The starting design is a 76-residue helical minibinder that lies with its first two helices against the Holliday junction resolvase RecU from Bacillaceae. All structures and binding effects described here are predicted by a model, and none has been measured.

Target sequence: MKVVNYANRGKTFENDIIRSNMTYKHKRWALVEKTEPIFKPLPNGLLPNRYRGNKSIKVGYYEGKGFVDFFGVCQGRALAFEAKSTNIRTNFPLKNIKNEQVADLEFWHNLGGIAFVLVQFQKQKEVYLLPFQDLKKWWDDSLGEGRKSIPYEWFVTKCDRVRATRGVILDYLDCLGIQ

Starting binder sequence: SNKILIMMKEFFKALKALQKKVNNSSLSEKDKKDIKKQLAGVFRLMIKKQEAGDDDSEELYKMLDEIDEDVERRLQ

Predicted complex (target, then binder):
């Protein structure tokens, strides 16, 4: 029945998206990739003393991506999205999305791209597609006196549920009406 | 295709930098809206190039440079 067990695994959610993207590529429906973090070497003066002067050792950190988690193209349409998971049954906390992520999705949307968030409810074993325009409304309201979370029942009644269809584990393109 | 997605990522970062410059500028809201419309046009061209399998970004960056020059001209 199900290809993948969604119960209890946030990192499994991301892997399912990557597998879905591989299937899209194989089917030649879309080319969607995950953005990789950027390695930044530390200045020499921040190295532990035992490593200073050793040219074969590189010490550094991974900088944030500066870009959305996933991006790609499908039939002349540009896609950008974030993947978020929660173990809360009743709502999705907006604090799970960084200000920078909302700004990048907004920019992608304003340029004419398709921007969204894939939201996994771990306990329900469900994934929903949250379009950027709906996220923006909730987000802006939350900056004022509105709710700081999106109710689960709102996703059930207002969002498309992402399902395993057409041979794709998480067929989010089907929710967008893109083949 | 990997080269095409790398081009998209790098070009999007360039677009974002220019839009940030515009947003932070003293340009009127009318001018800001006009510049953002031009950025959307370049974005559409990028998508068209990807659809065609064209990974040559020279034209895209030339168009961005022209928009940046227009921004500077309007700030005078």
């Amino acid at each position: 029945m199900k290809v993948v067990n969604y119960a209890n695994r946030g990192k499994t959610f991301e892997n399912d998206i990557i597998r879905s993207n591989m299937t899209y590529k194989h089917k030649r429906w879309a080319l969607v990739e995950k953005t990789e973090p950027i390695f930044k070497p530390l200045p020499n003066g921040l190295l532990p003393n035992r490593y200073r002067g050793n040219k074969s050792i590189k010490v550094g950190y991974y900088e944030g991506k500066g870009f959305v988690d996933f991006f790609g193209v499908c039939q002349g349409r540009a896609l950008a999205f974030e993947a978020k998971s929660t173990n809360i049954r009743t709502n999705f906390p907006l604090k799970n999305i960084k200000n920078e992520q909302v700004a990048d999705l907004e920019f992608w949307h304003n340029l004419g791209g398709i921007a969204f968030v894939l939201v996994q409810f771990q306990k329900q074993k469900e994934v929903y597609l949250l379009p950027f325009q709906d996220l923006k409304k909730w987000w802006d309201d939350s900056l004022g006196e509105g709710r700081k979370s999106i109710p689960y029942e709102w996703f059930v009644t207002k969002c498309d549920r992402v399902r395993a269809t057409r041979g794709v584990i998480l067929d989010y393109l089907d929710c967008l009406g893109i083949q | 295709s990997n080269k095409i997605l790398i081009m998209m990522k790098e070009f999007f970062k360039a677009l974002k930098a220019l839009q940030k410059k515009v947003n932070n500028s003293s340009l009127s809201e009318k001018d800001k809206k006009d510049i953002k419309k031009q950025l959307a046009g370049v974005f559409r061209l990028m998508i068209k190039k990807q659809e065609a399998g064209d990974d040559d970004s020279e034209e895209l960056y030339k168009m961005l440079d022209e928009i940046d020059e227009d921004v500077e001209r309007r700030l005078q």

Helix 1 of the binder lays L5, M8, K9 and F12 along a largely hydrophobic target surface that includes L31, F67, F71, V73 and W108. Further along, binder L15, K16 and Q19 gather around target F107, and K16 forms a salt bridge with target D104. Helix 2 adds A40, F43, I47 and Q50, which between them meet target V73, G76, A78, W108 and L111. Each variant is made from the best design so far, the incumbent, and compared with it.

With F12I and K16Y, the modelled interaction gets weaker. Binder F12 touches target F67, F107, W108 and L111, whereas the smaller isoleucine reaches only F71 and W108. Y16 replaces the salt bridge to target D104 with a hydrogen bond. Either change could be responsible.

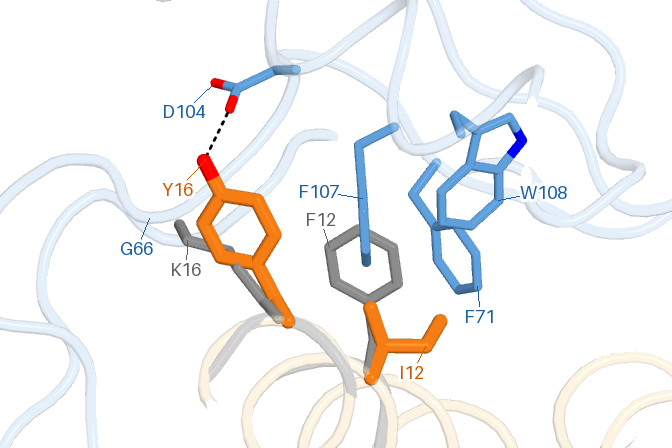
F12I and K16Y near target F71, D104, F107 and W108, with old side chains in gray, new ones in orange and target residues in blue. Here and below, any dashes link polar atoms that lie close in one sampled model; some don't hold up in repeat predictions, and the text doesn't count them.

Q19R strengthens the modelled interaction and gives a new incumbent. Both side chains rest on target F107. Arginine's flat, charged end may suit an aromatic ring better, although the contacts themselves show no difference.

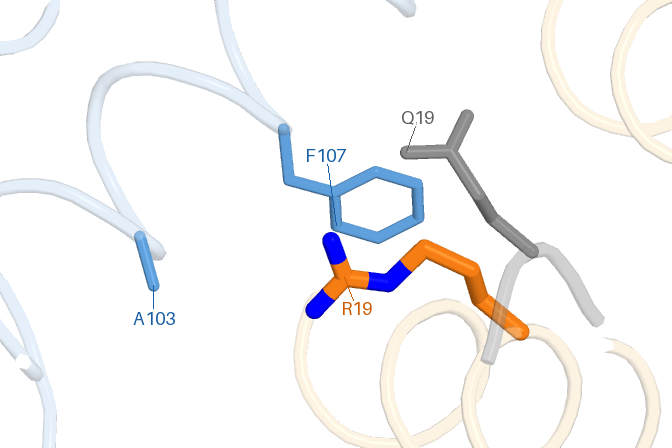
Q19R beside target A103 and F107.

S1M with R19L makes the modelled interaction much weaker. The binder's first residue loses its light touch on target L31, and L19 fails to hold target F107. The binder shifts, also pulling its F12 and L15 off that ring and its K9 off target F71.

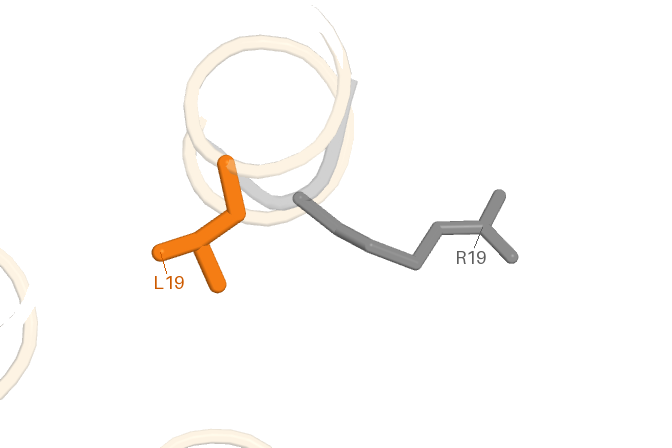
R19L, with the old binder overlaid on the new pose.

Combining L5F and D68Y greatly weakens the modelled interaction. Binder F5 keeps leucine's contacts with target L31, E33 and F71 but loses G72, while position 68, on helix 3, has no lasting contact before or after. New contacts even appear elsewhere, including a salt bridge from binder K16 to target E100, so the contacts do not account for so large a loss.

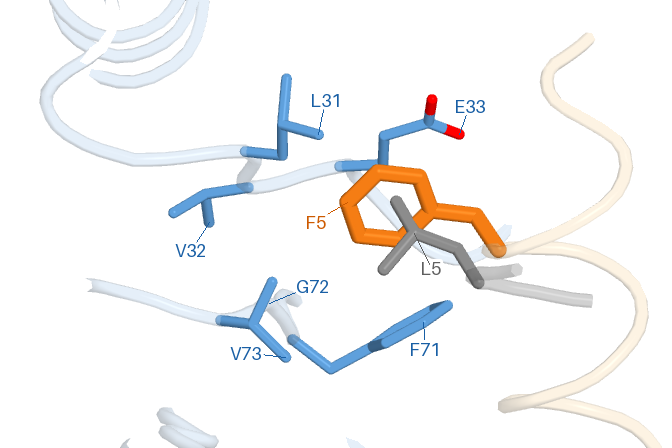
L5F among target L31, E33, F71 and G72.

After K9W and K16Q, the modelled interaction is much weaker, and the binder cannot be placed reliably. Tryptophan may be too bulky where the slender K9 lies against target F67 and F71, and glutamine lacks the charge that pairs with target D104.

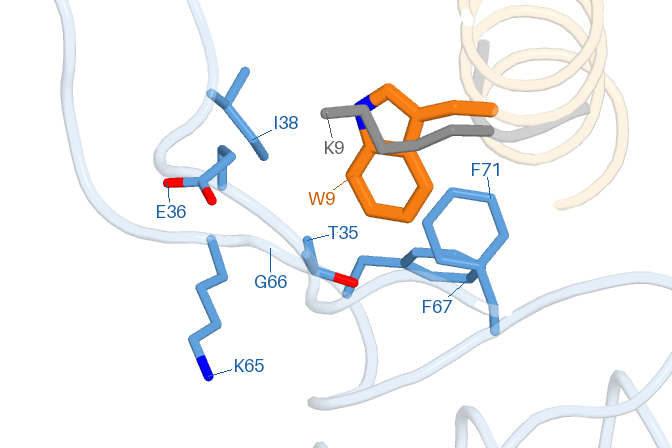
K9W overlaid on the earlier pose, near target E36, F67 and F71.

The pair K9M and K16Y leaves the modelled interaction far weaker. Binder M9 touches target E33 and F71 in place of F67 and F71. Y16 leaves target D104 to lie against G66 and F67, hydrogen bonding to the G66 backbone. The binder shifts and its M8 comes off target W108, so the new contacts apparently fail to make up for the old.

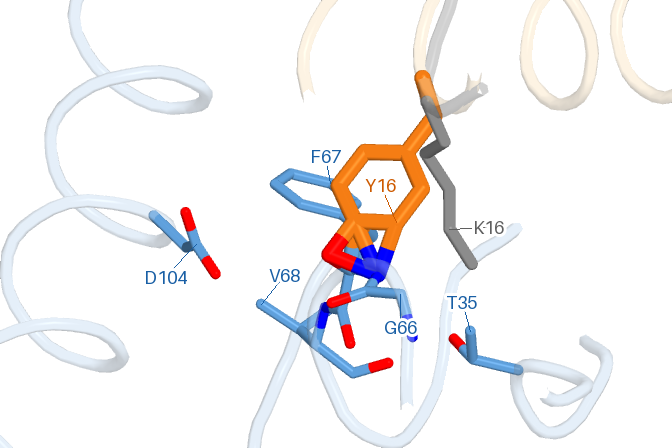
K16Y near target G66, F67 and D104.

M8I together with R19Q makes the modelled interaction stronger, and this variant becomes the incumbent. The branched I8 sits against target F71, whereas methionine touches V73 and W108. Position 19 stays on target F107. Because R19Q restores the original residue, this design differs from the start only by M8I, which therefore earns the credit.

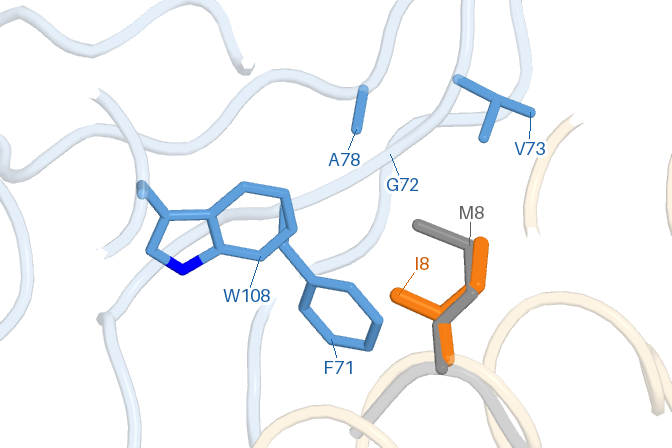
M8I among target F71, V73 and W108.

With K16Q and Q19H, the modelled interaction weakens sharply. Both positions still touch target F107, but Q16 offers target D104 a hydrogen bond in place of a salt bridge. This suggests that polarity alone cannot replace the positive charge, though the histidine may share the blame.

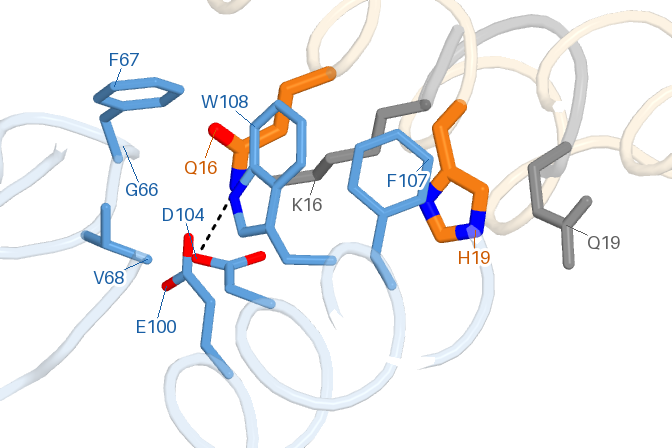
K16Q and Q19H near target E100, D104 and F107.

K16E and A40E give a much weaker modelled interaction. Binder E16 puts a negative charge close to target D104, presumably turning attraction into repulsion. E40 still touches target L111, but brings a carboxylate to a hydrophobic contact.

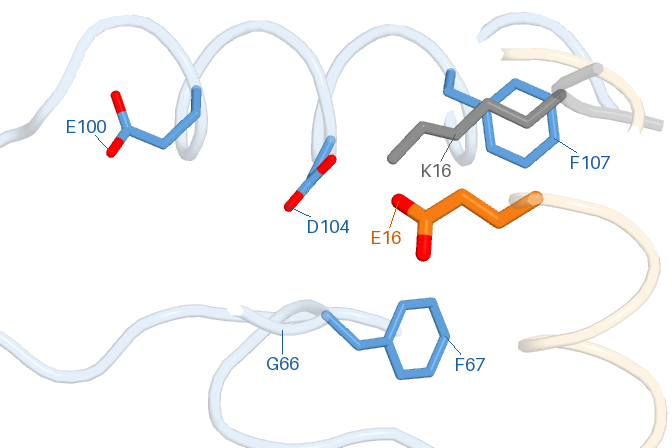
K16E beside target E100, D104 and F107.

When F12M is paired with E51T, the modelled interaction gets far weaker, with no dependable binding arrangement. Methionine removes the ring that nestles among target F67, F107, W108 and L111. Threonine may be too short to keep the hydrogen bond that binder E51 makes to the backbone of target G76.

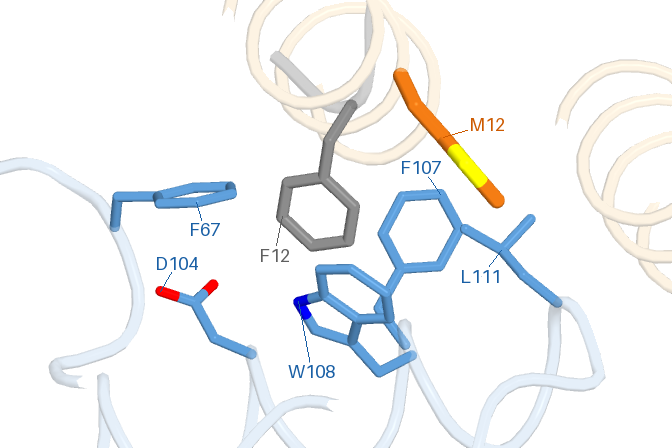
F12M overlaid on the earlier pose, among target F67, F107, W108 and L111.

The substitutions K16M and F43T weaken the modelled interaction greatly and leave the binder's placement uncertain. Methionine has roughly lysine's reach but no charge for target D104. The small, polar threonine is unlikely to cover target A78, W108 and L111 as F43 does.

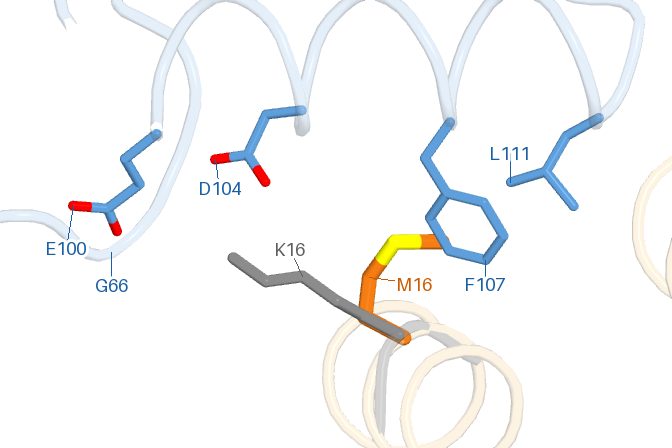
K16M overlaid on the earlier pose, near target D104 and F107.

I8P on its own makes the modelled interaction much weaker, and no trustworthy pose emerges. It removes the isoleucine that meets target F71. Proline also lacks the backbone NH needed for helical hydrogen bonding, so it probably distorts helix 1, which carries much of the interface.

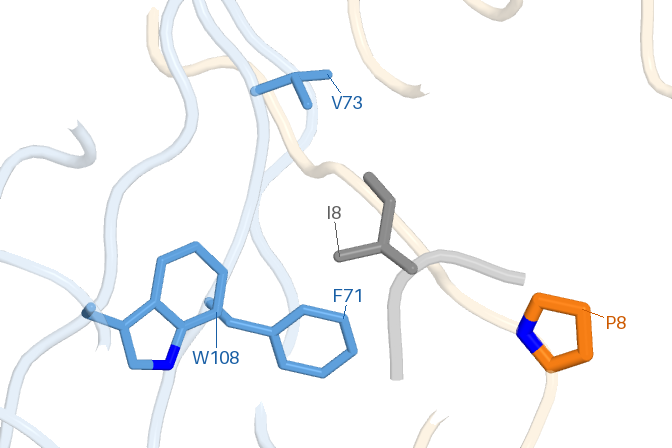
I8P overlaid on the earlier pose, beside target F71, V73 and W108.

With F12Y and Q19R, the modelled interaction gets stronger, and both are carried forward. Y12 keeps phenylalanine's hydrophobic partners and adds a hydrogen bond to target D104, as a ring bearing a hydroxyl is well suited to do. R19 lies on target F107. Elsewhere, binder S1 gains a hydrogen bond to target K25, and binder I47 reaches target R77. Since Q19R helps by itself in an earlier variant, the tyrosine's share is unknown.

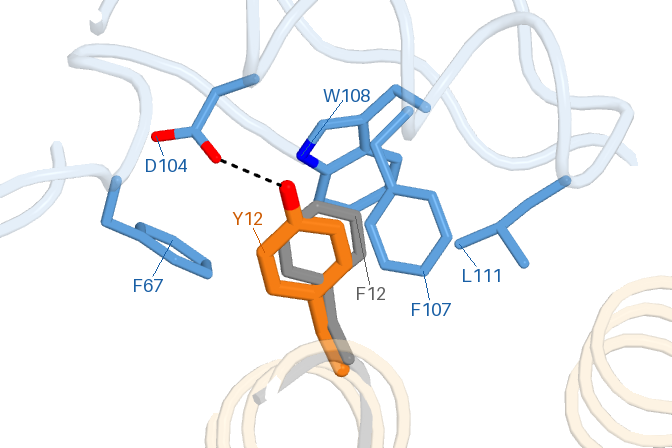
F12Y among target F67, D104, F107, W108 and L111.

L15K plus F43V leaves the modelled interaction far weaker and the pose unresolved. Lysine introduces a charge where L15 meets the nonpolar target residues F107 and L111. Valine, though hydrophobic, probably fills too little of the space that F43 occupies beside target W108.

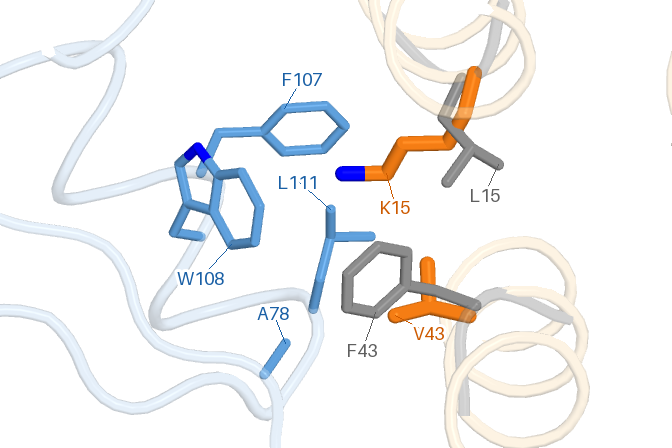
L15K and F43V overlaid on the earlier pose, near target A78, F107, W108 and L111.

For K9Y with F43M, the modelled interaction is much weaker, and the binder has no reliable placement. Tyrosine puts a rigid ring where flexible K9 lies along target F67 and F71, while methionine takes a ring away from target W108 and L111. Side-chain shape may matter at either site.

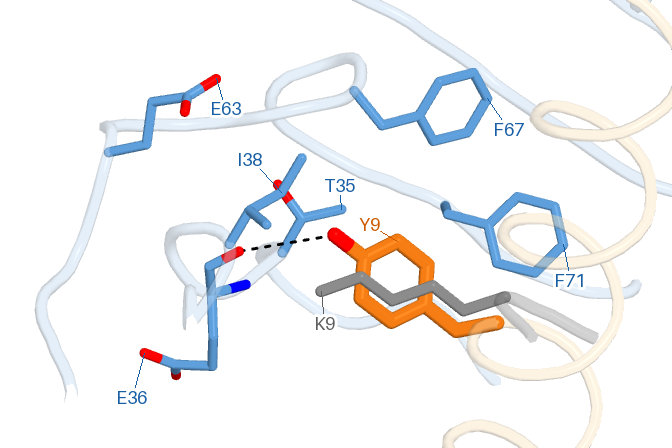
K9Y near target E36, F67 and F71.

Introducing L15W and I47F sharply weakens the modelled interaction, and the geometry of the complex becomes uncertain. Both substitutions enlarge hydrophobic residues already in contact, L15 with target F107 and L111, and I47 with target G76, R77 and A78. Crowding is a plausible cause.

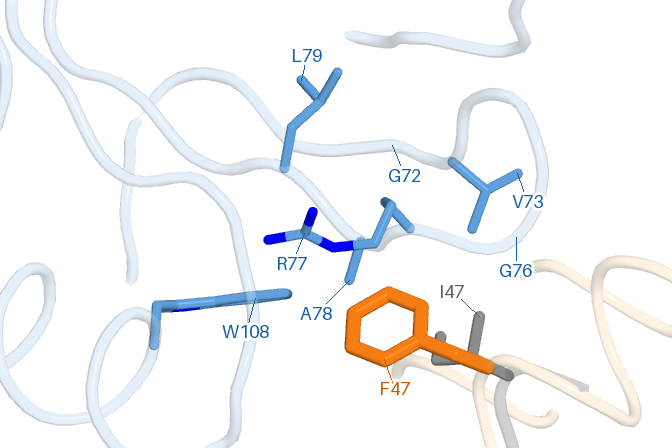
I47F overlaid on the earlier pose, near target V73, G76, R77 and A78.

S1E and I47M leave the modelled interaction about the same, so the incumbent stays. Binder E1 lets go of target K25 and L31, while M47 keeps target R77 and A78 and trades G76 for V73. Binder I8 also loses target F71, and binder E51 its hydrogen bond to target G76. These contacts may be dispensable, or the changes may offset each other.

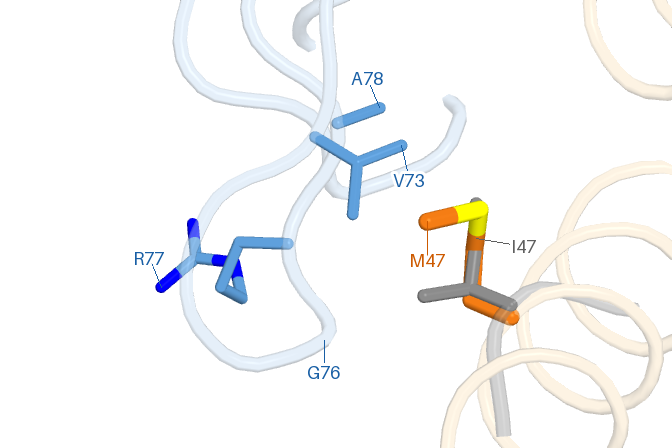
I47M beside target V73, G76, R77 and A78.

With K16E and I47G, the modelled interaction gets much weaker, and the binder cannot be positioned with confidence. Glutamate would again face the like charge of target D104. Glycine removes the side chain that covers target G76, R77 and A78, and may loosen helix 2.

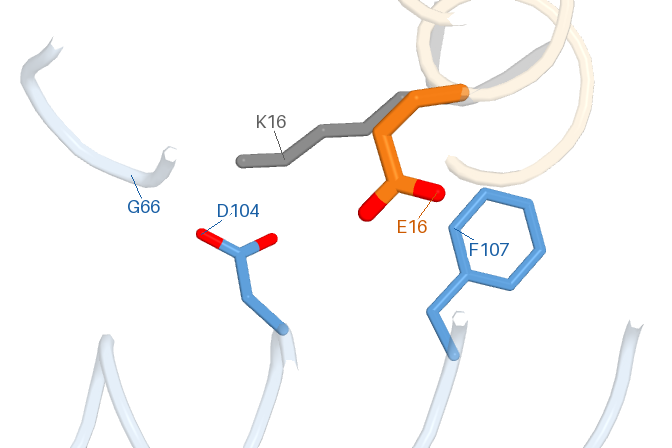
K16E overlaid on the earlier pose, near target G66, D104 and F107.

The best design overall carries M8I, F12Y and Q19R. Its interface is confidently predicted, and its modelled interaction is much stronger than that of the start.

Final binder sequence: SNKILIMIKEFYKALKALRKKVNNSSLSEKDKKDIKKQLAGVFRLMIKKQEAGDDDSEELYKMLDEIDEDVERRLQ

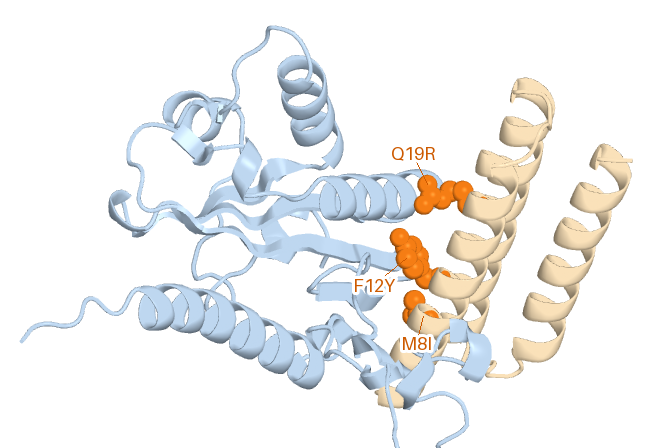
The final complex, with the target in pale blue, the binder in pale orange and the side chains that differ from the start as orange spheres.

Against this face of RecU, the predictions favor a binder that covers the hydrophobic surface formed by target F67, F71, F107, W108 and L111 while giving target D104 a positive partner. On binder helix 1, that means leucine at 5 and 15, isoleucine at 8, a slender lysine at 9, an aromatic ring at 12 (tyrosine can also bond to D104), lysine at 16 and arginine at 19. On helix 2, they favor keeping a small alanine at 40, phenylalanine at 43 and a medium-sized hydrophobic residue, isoleucine or methionine, at 47.

The predictions disfavor proline within helix 1, a neutral or acidic residue at 16, loss of the rings at 12 or 43, charges at 15 or 40, and bulky rings at 5, 9, 15 or 47. Only M8I, Q19R and I8P are isolated by these comparisons, so the other preferences are inferences from paired substitutions.